The target was propanediol dehydratase from Enterococcus, or possibly a single domain of it. Its site combined a short strand, a largely hydrophobic loop leading into a helix, and a stretch of leucines and glutamates near the C terminus.

Target sequence: MDKPAIIVYAEKLEEGLLNAFLYGIEEESIPYRVERKVYTDAAQTAYEAALASPLNVGIGYYQDTLCLHHKSLKRMEPYQVLAHVSIVPHVILRNFGSNAARIVKNTPLKSLELLEVNQ

Starting minibinder, 66 residues long: QSPREIILELYILLAELKKIRKQLIKKGASKEEIKIVSKAIRAIRNFLFGPGKENKKQDKEEERNQ

Co-folded model of the target and the binder:
């Protein structure tokens, strides 16, 4: 039986951006594994990661887009999508990573919108 | 104005438009006014977040509330 882990397919993702959202997963105390794989788009990449995950949750990166996915969803209907990853505030990336872990824990997701988090 | 600043401005604008829509609903504004604001909100969300489960649910709710 594979060790439980969220799977992250992060081919060509800049290390600082990768670490920004990984901190969100670490904050929630859920294990993850990063691999250099990519498929046809971010949603497919995240779906394949979710299929590979013993925790059924995957994150995929493709062309400045991050997708959060779950094995039980339809392939082209990811849970969350974050566009323009290279230029978003890092707090948004951290919340995105936290949400992957929160799906595993079945706890309420953080907003990906700045002012809702602060209010 | 840099691309990072523009993205931050869009996140801020999204929050403000949601606040404005809430105020318009509370004040009994016309369906046309609310629809215009909702359309702007949807456009910004699509730009920032792309098509996702949450955006599809929002779009269907807006169609039903016409």
């Amino acid at each position: 039986m594979d060790k439980p882990a969220i799977i992250v397919y992060a081919e060509k993702l800049e290390e600082g951006l990768l670490n920004a959202f990984l901190y969100g997963i670490e904050e929630e105390s859920i294990p993850y594994r990063v691999e250099r794989k990519v498929y046809t788009d971010a949603a497919q990449t995240a779906y394949e990661a979710a299929l590979a995950s013993p925790l059924n949750v995957g994150i995929g990166y493709y062309q400045d887009t991050l997708c959060l996915h779950h094995k039980s969803l339809k392939r082209m209907e990811p849970y969350q999508v974050l566009a323009h990853v290279s230029i978003v505030p890092h707090v948004i990336l951290r919340n995105f990573g936290s949400n992957a872990a929160r799906i595993v824990k079945n706890t309420p997701l953080k907003s990906l919108e700045l002012l809702e988090v602060n209010q | 104005q840099s691309p990072r600043e523009i993205i931050l401005e869009l996140y801020i604008l999204l929050a403000e438009l949601k606040k404005i829509r809430k105020q318009l609903i509370k004040k009994g504004a016309s369906k046309e006014e609310i629809k215009i604001v909702s359309k702007a909100i949807r456009a910004i969300r699509n730009f920032l977040f792309g098509p996702g489960k949450e955006n599809k649910k929002q779009d269907k709710e807006e169609e039903r509330n016409q």

The binder's first helix lay across target Ile87, Val88 and Pro89 and reached the acidic Glu113 and Glu116. Its second helix met the target around Ala83 and also reached Glu113. Structures and binding effects alike came from a model's predictions, and none was measured. Each candidate was made from the best design so far, called the parent, and its mutations were kept only if it improved on that parent.

Candidate 1 was L8Y+K18H+F47L. In the first helix, Leu8 had grazed target Pro89 and Leu114, and Lys18 had formed salt bridges with Glu113 and Glu116. Phe47, in the second, had rested against target His84 and hydrogen-bonded to it through the backbone. The result was a predicted loss. The binder could not be placed reliably, but a mostly neutral histidine was probably a poor substitute for lysine beside two glutamates.

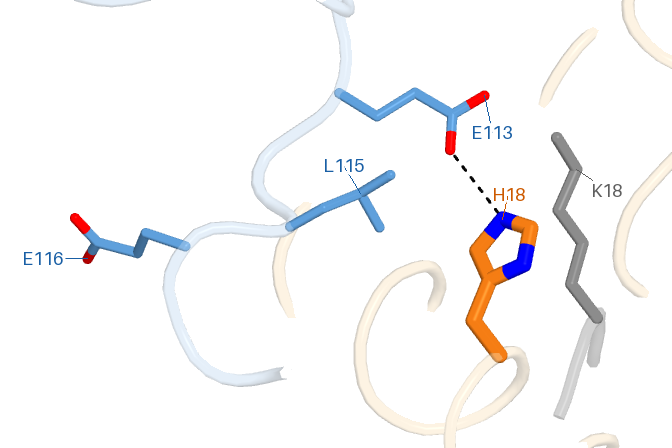
K18H is shown with target Glu113, Leu115 and Glu116, with the old side chain in gray, the new one in orange and the target residues in blue. Only one of the repeated predictions is pictured each time, with dashes for its possible hydrogen bonds; the text goes by what most predictions agree on, which may be fewer bonds.

Candidate 2, R4F+L48F+F49L, changed Arg4, which had lain against target Ile87, and Leu48, whose backbone had hydrogen-bonded to that of target Ala83. Phe49 had nestled among target Leu82, Leu112 and Glu113. It was predicted to bind more weakly, and its pose was uncertain. Leucine may have filled the space of the Phe49 ring incompletely, although the other mutations could also have been responsible.

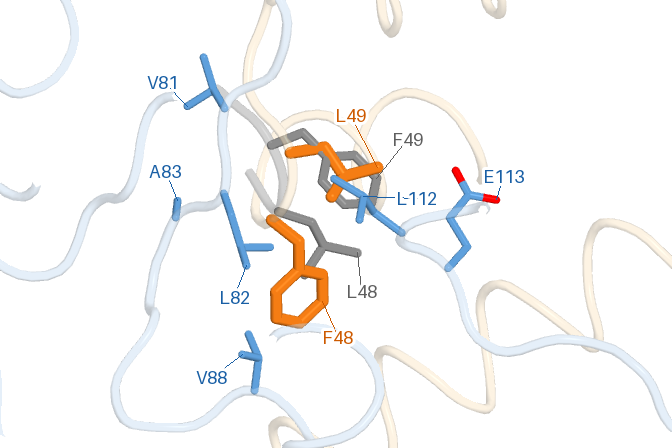
F49L and L48F are shown with target Leu82, Ala83, Leu112 and Glu113.

Y11L+L14M, candidate 3, altered the middle of the first helix. Tyr11 had covered target Val88, Pro89, Ile92 and Leu114, while Leu14 had leaned on Glu113. This candidate underperformed in silico and gave no dependable contacts. A plausible reading was that leucine, though hydrophobic, could not span the patch as the tyrosine ring had.

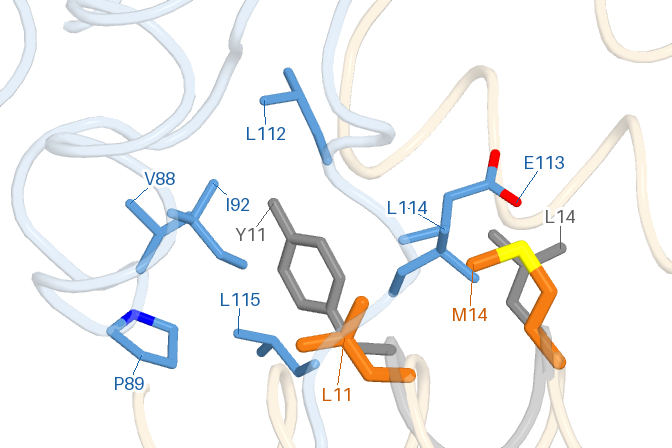
Y11L and L14M are shown with target Val88, Pro89, Ile92, Glu113 and Leu114.

Candidate 4 carried R4L+F49W+K53Y. Arg4 had touched target Ile87, Phe49 had sat by target Leu82 and Leu112, and Lys53 in the third helix had just reached target Pro78. A large predicted loss followed, with no settled pose. Tryptophan may have been too bulky for a spot shaped to take phenylalanine.

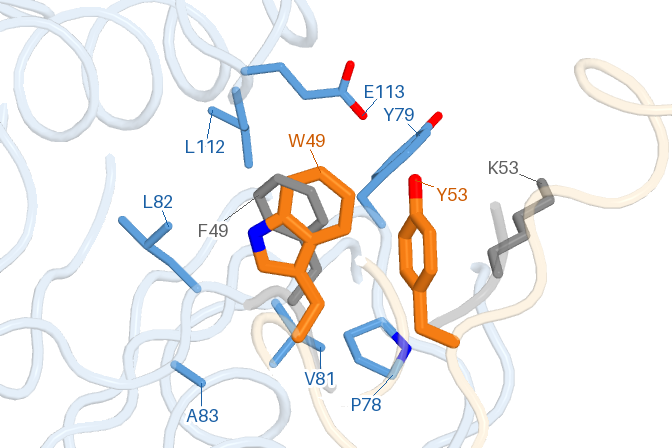
F49W and K53Y appear with target Pro78, Tyr79, Leu82 and Leu112.

In candidate 5, R4Y+R45N+F49W, the same Arg4 and Phe49 side chains were replaced along with Arg45, the second helix's salt bridge partner for target Glu113. It was expected to be a far weaker binder. Its placement was unreliable, but neutral asparagine could not form a salt bridge, which may have compounded a poor fit of the tryptophan.

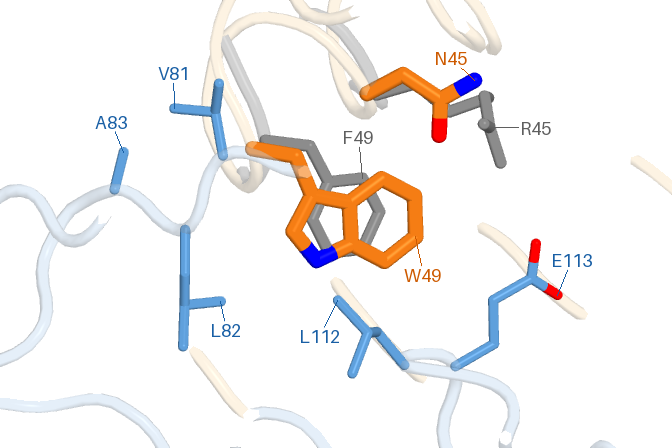
F49W and R45N appear with target Leu82, Leu112 and Glu113.

Candidate 6 was R4Y+K18E+L48K+K56F. Arg4, Lys18 and Leu48 had engaged target Ile87, the Glu113 and Glu116 pair, and Ala83, respectively. Lys56 in the third helix had no lasting partner. The predicted loss was large, and no trustworthy pose emerged. One likely contributor was the charge reversal at binder position 18, which would have set an acid against the target's acids.

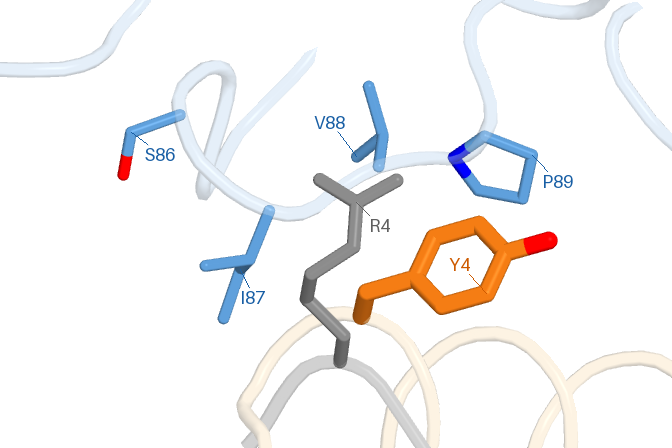
R4Y, with the variant laid onto the parent's pose, is shown by target Ser86, Ile87, Val88 and Pro89.

I7A+F47L+K56E made candidate 7. Ile7 in the first helix had fitted against target His84, Ile87 and Val88, Phe47 had shared His84, and Lys56 had been free. It was predicted to bind much more weakly. The new contacts could not be established, but shrinking both binder side chains around target His84 probably removed useful hydrophobic contact.

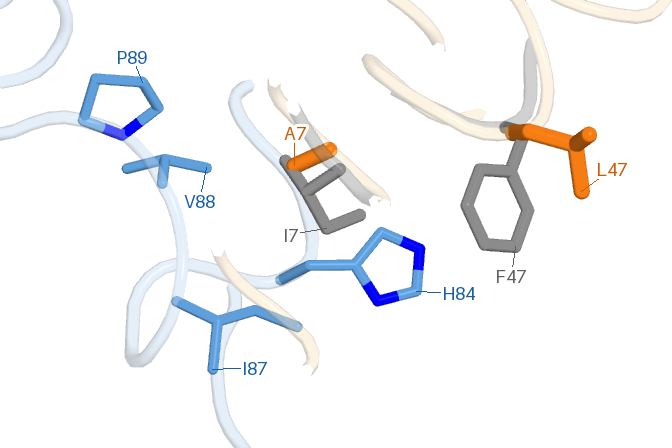
I7A and F47L, with the variant laid onto the parent's pose, are shown by target His84, Ile87 and Val88.

Candidate 8, A15V+F49I+G52L, replaced Ala15, next to target Leu115, and Phe49, next to target Leu82, Leu112 and Glu113. Gly52, in the loop before the third helix, had made no steady contact. The candidate underperformed in silico and lacked a clear pose. Branched isoleucine may have been a poor match for the flat ring it replaced, or leucine may have crowded the loop.

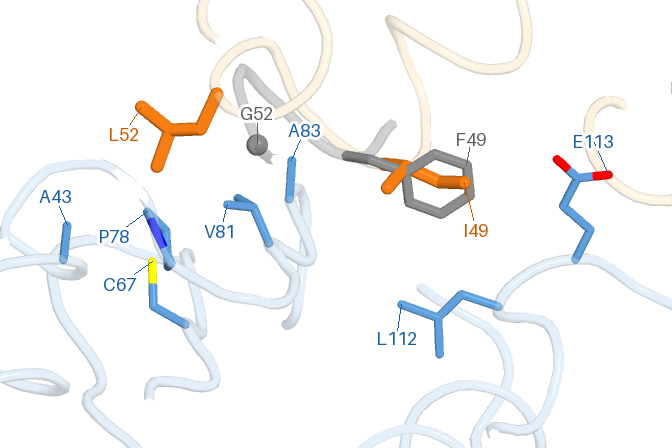
F49I and G52L are drawn with target Pro78, Val81, Ala83, Leu112 and Glu113.

Candidate 9 combined P3Y+I7R+K56R. Pro3, early in the first helix, had brushed target Ile87, Ile7 had contacted His84, Ile87 and Val88, and Lys56 had no regular partner. The outcome was a large predicted loss. With the pose unresolved, the cost of putting a charged arginine against the target's hydrophobic loop was only a likely explanation.

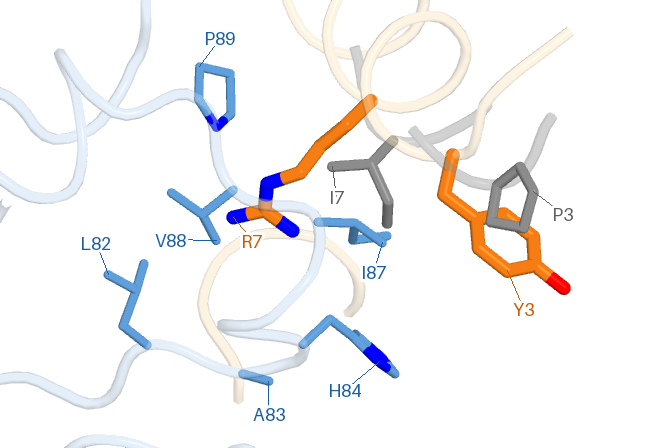
I7R and P3Y are drawn with target His84, Ile87, Val88 and Pro89.

I12E+A15P, candidate 10, changed two first-helix residues near target Leu115, which Ile12 had touched lightly and Ala15 more fully. It was expected to be a weaker binder and could not be positioned with confidence. Proline lacks the backbone NH that a helix needs, so it may have distorted this one.

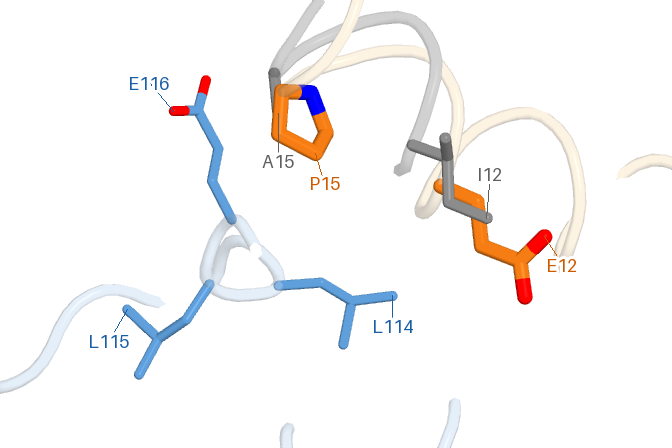
A15P and I12E are shown with target Leu114, Leu115 and Glu116.

Candidate 11 was K19R+P51S+G52S. Neither Lys19 in the first helix nor the loop residues Pro51 and Gly52 had held a steady contact with the target. It gave a predicted gain and became the parent. Arg19 now met target Gln119, Ser51 grazed Pro78 and Val81, and Ser52 settled against Gln80 and Val81. Nearby, binder Lys53 reached target Leu73, and binder Glu54 formed a backbone hydrogen bond with the backbone of target Tyr79, although binder Ile7 lost touch with Val88. The small serines may have let the loop lie along the target's strand, but no mutation was tested alone.

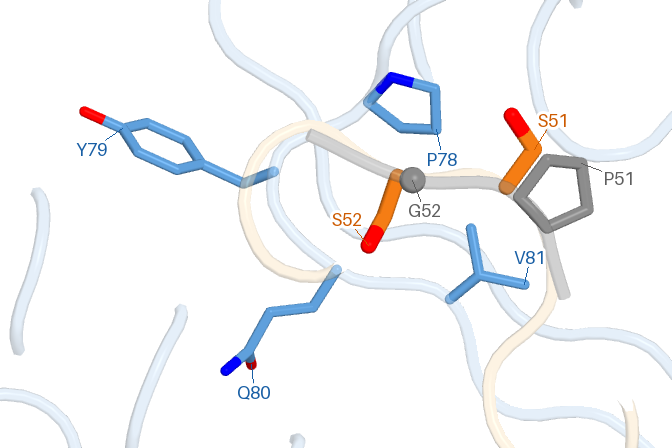
G52S and P51S are shown with target Pro78, Tyr79, Gln80 and Val81.

Candidate 12 introduced P3A+I7E+Y11L+K53S. In the new parent, Pro3 had touched target Ile87, Ile7 had touched His84 and Ile87, and Tyr11 had covered Pro89, Ile92 and Leu114. Lys53 had lain on target Leu73 and paired backbones with Pro78. The candidate underperformed badly in silico, leaving no reliable pose. An added charge and a missing ring probably spoiled the first helix's hydrophobic face.

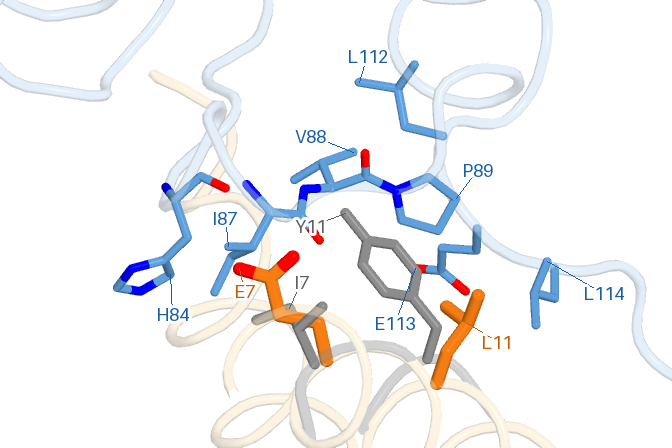
Y11L and I7E, with the variant laid onto the parent's pose, appear by target His84, Ile87, Pro89 and Leu114.

F47Y+L48Y+F49M, candidate 13, changed the end of the second helix. These residues had contacted, in order, target His84, the Ala83 backbone, and the cluster of Leu82, Leu112 and Glu113. It was predicted to bind far more weakly, and its position was uncertain. The mutations were chemically mild, which suggested that exact shape mattered in this segment.

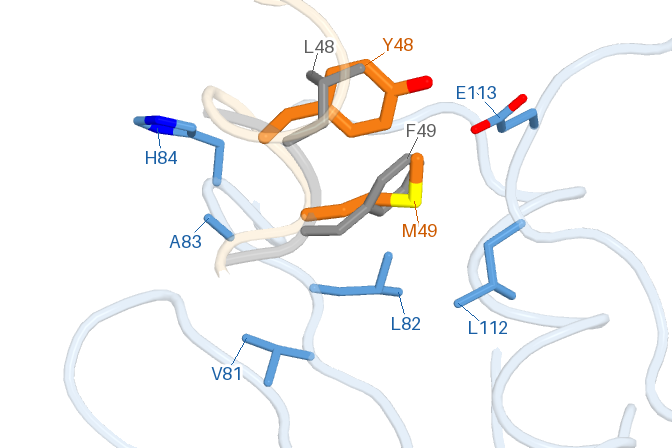
F49M and L48Y appear with target Leu82, Ala83, His84 and Leu112.

Candidate 14 was R4W+L48Y+F49L. Arg4 had rested on target Ile87 and hydrogen-bonded to the Ser86 backbone, while Leu48 and Phe49 had kept their places by target Ala83 and Leu82. The predicted loss was large, with no dependable pose. As in candidate 2, aromatics at binder positions 4 and 48 accompanied leucine at 49, so possible crowding could not be separated from loss of the phenyl ring.

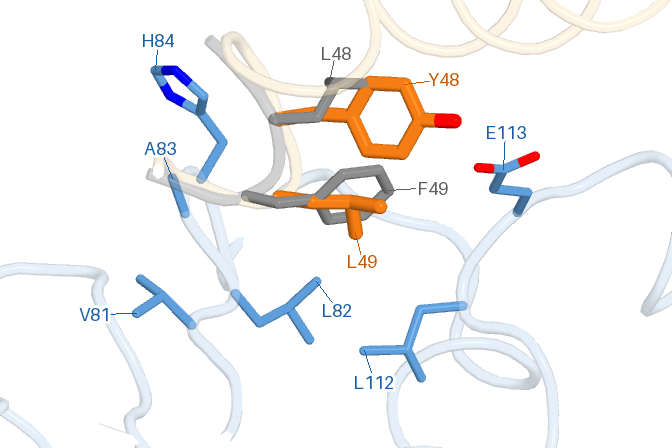
F49L and L48Y are drawn with target Leu82, Ala83, Leu112 and Glu113.

Candidate 15 carried L13R+I36A+S38N+K56R. Leu13 in the first helix and Ile36 and Ser38 in the second had no stable target partners, while Lys56 by now lay against target Glu77. It was predicted to bind more tightly and was carried forward. Arg56 stayed on Glu77, the other new residues remained off the interface, and binder Ile7 regained target Val88. Arginine suited an acidic neighbour, but the contacts did not clearly explain the gain, and K56R had also been part of candidate 9.

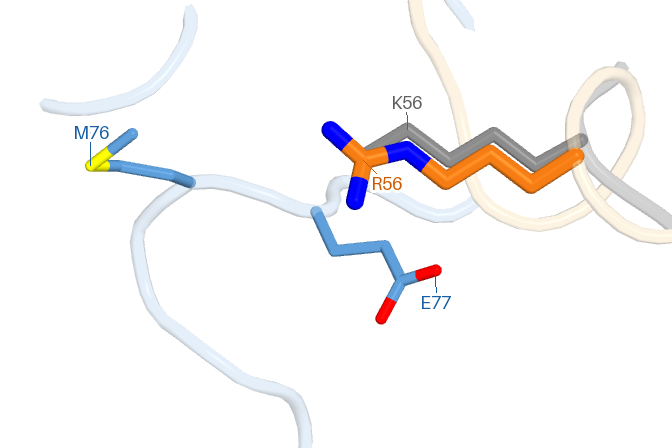
K56R is drawn with target Met76 and Glu77.

K35R+D59F+K60E, candidate 16, changed Lys35 in the second helix and Asp59 and Lys60 in the third, none of which had consistently touched the target. It outperformed the parent in silico and replaced it. The new residues made no steady contacts either, but the salt bridge from binder Arg45 to target Glu113, which had lapsed since the start, returned. Any effect was presumably indirect.

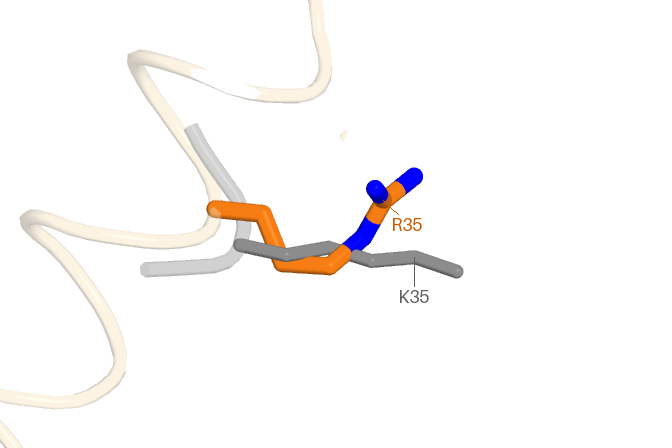
K35R is shown, with no target residue near enough to draw.

Candidate 17 was R4G+A15V+E54I. Arg4 had lain on target Ile87, and Ala15 had grazed Glu116. Glu54 in the third helix had paired backbones with target Tyr79 and had both touched and hydrogen-bonded to Gln80. This candidate was expected to be a much weaker binder. Gly4 hardly reached Ile87, Val15 met target Leu114 and Glu116, and Ile54 sat on target Pro78 and Val81 without the former hydrogen bonds. Binder Ser52 lost Val81, and target Glu77 lost both its contact with Lys53 and its salt bridge with Arg56. The new hydrophobic contacts apparently did not make up for the disrupted polar network and the missing Arg4 side chain.

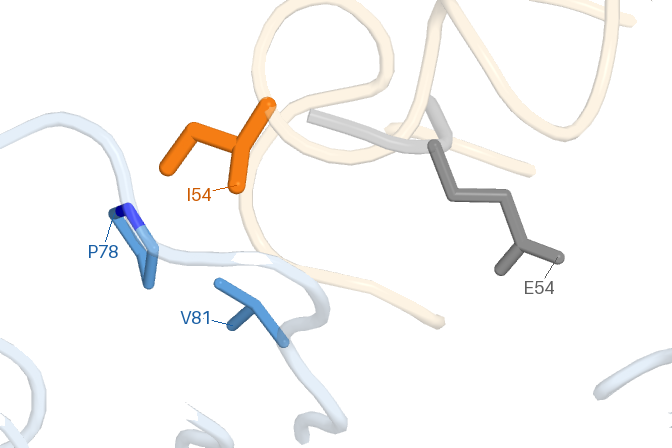
E54I, with the parent laid onto the new pose, is shown by target Pro78 and Val81.

Candidate 18, E33A+K57E, replaced Glu33 in the second helix and Lys57 in the third, neither in steady contact with the target. It brought a predicted gain, and both mutations were kept. Ala33 and Glu57 also stayed off the interface, so the contacts offered no explanation.

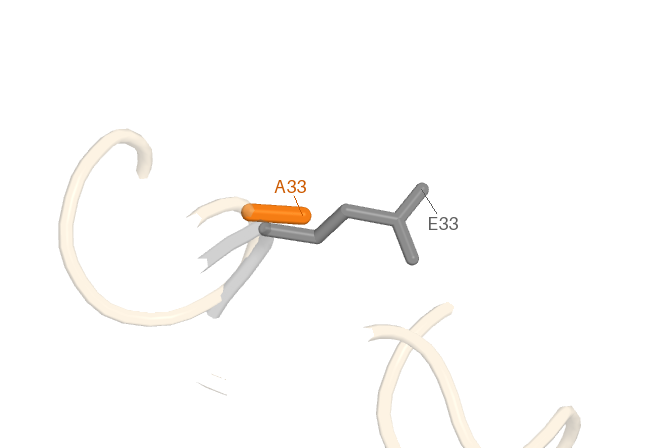
E33A is shown, with no target residue near enough to draw.

Candidate 18 was the best design overall, carrying L13R+K19R+E33A+K35R+I36A+S38N+P51S+G52S+K56R+K57E+D59F+K60E. Its interface was modelled with confidence, and it was predicted to bind far more tightly than the starting design.

Final sequence: QSPREIILELYIRLAELKRIRKQLIKKGASKEAIRAVNKAIRAIRNFLFGSSKENREQFEEEERNQ

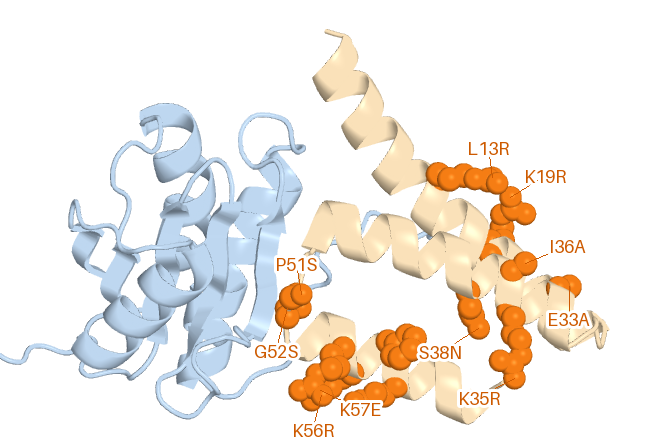
The final complex is shown with the target in pale blue, the binder in pale orange and the side chains that differ from the start as orange spheres.

The predictions favored keeping the original hydrophobic contacts: binder Ile7 and Phe47 around target His84, the Tyr11 ring across target Val88, Pro89, Ile92 and Leu114, and Phe49 against target Leu82 and Leu112. Around these they favored Arg4 by target Ser86 and Ile87, and the positive Lys18 and Arg45, along with Leu14, at target Glu113. Along the target's strand and the loop before it, the preferred binder made backbone hydrogen bonds from Leu48, Lys53 and Glu54 to target Ala83, Pro78 and Tyr79, respectively. It had small serines at positions 51 and 52, a polar side chain at 54 for target Gln80, and a positive one at 56 for target Glu77.

The predictions disfavored candidates that shrank or charged binder position 7, removed the ring at 11, put proline at 15, gave up the positive charge at 18 or 45, made 54 hydrophobic, or replaced Arg4 or any of residues 47 to 49. Because mutations always came in groups, these preferences for single positions remained inferences. Every predicted gain came from leaving the central contact residues alone and changing the rim of the interface or positions outside it.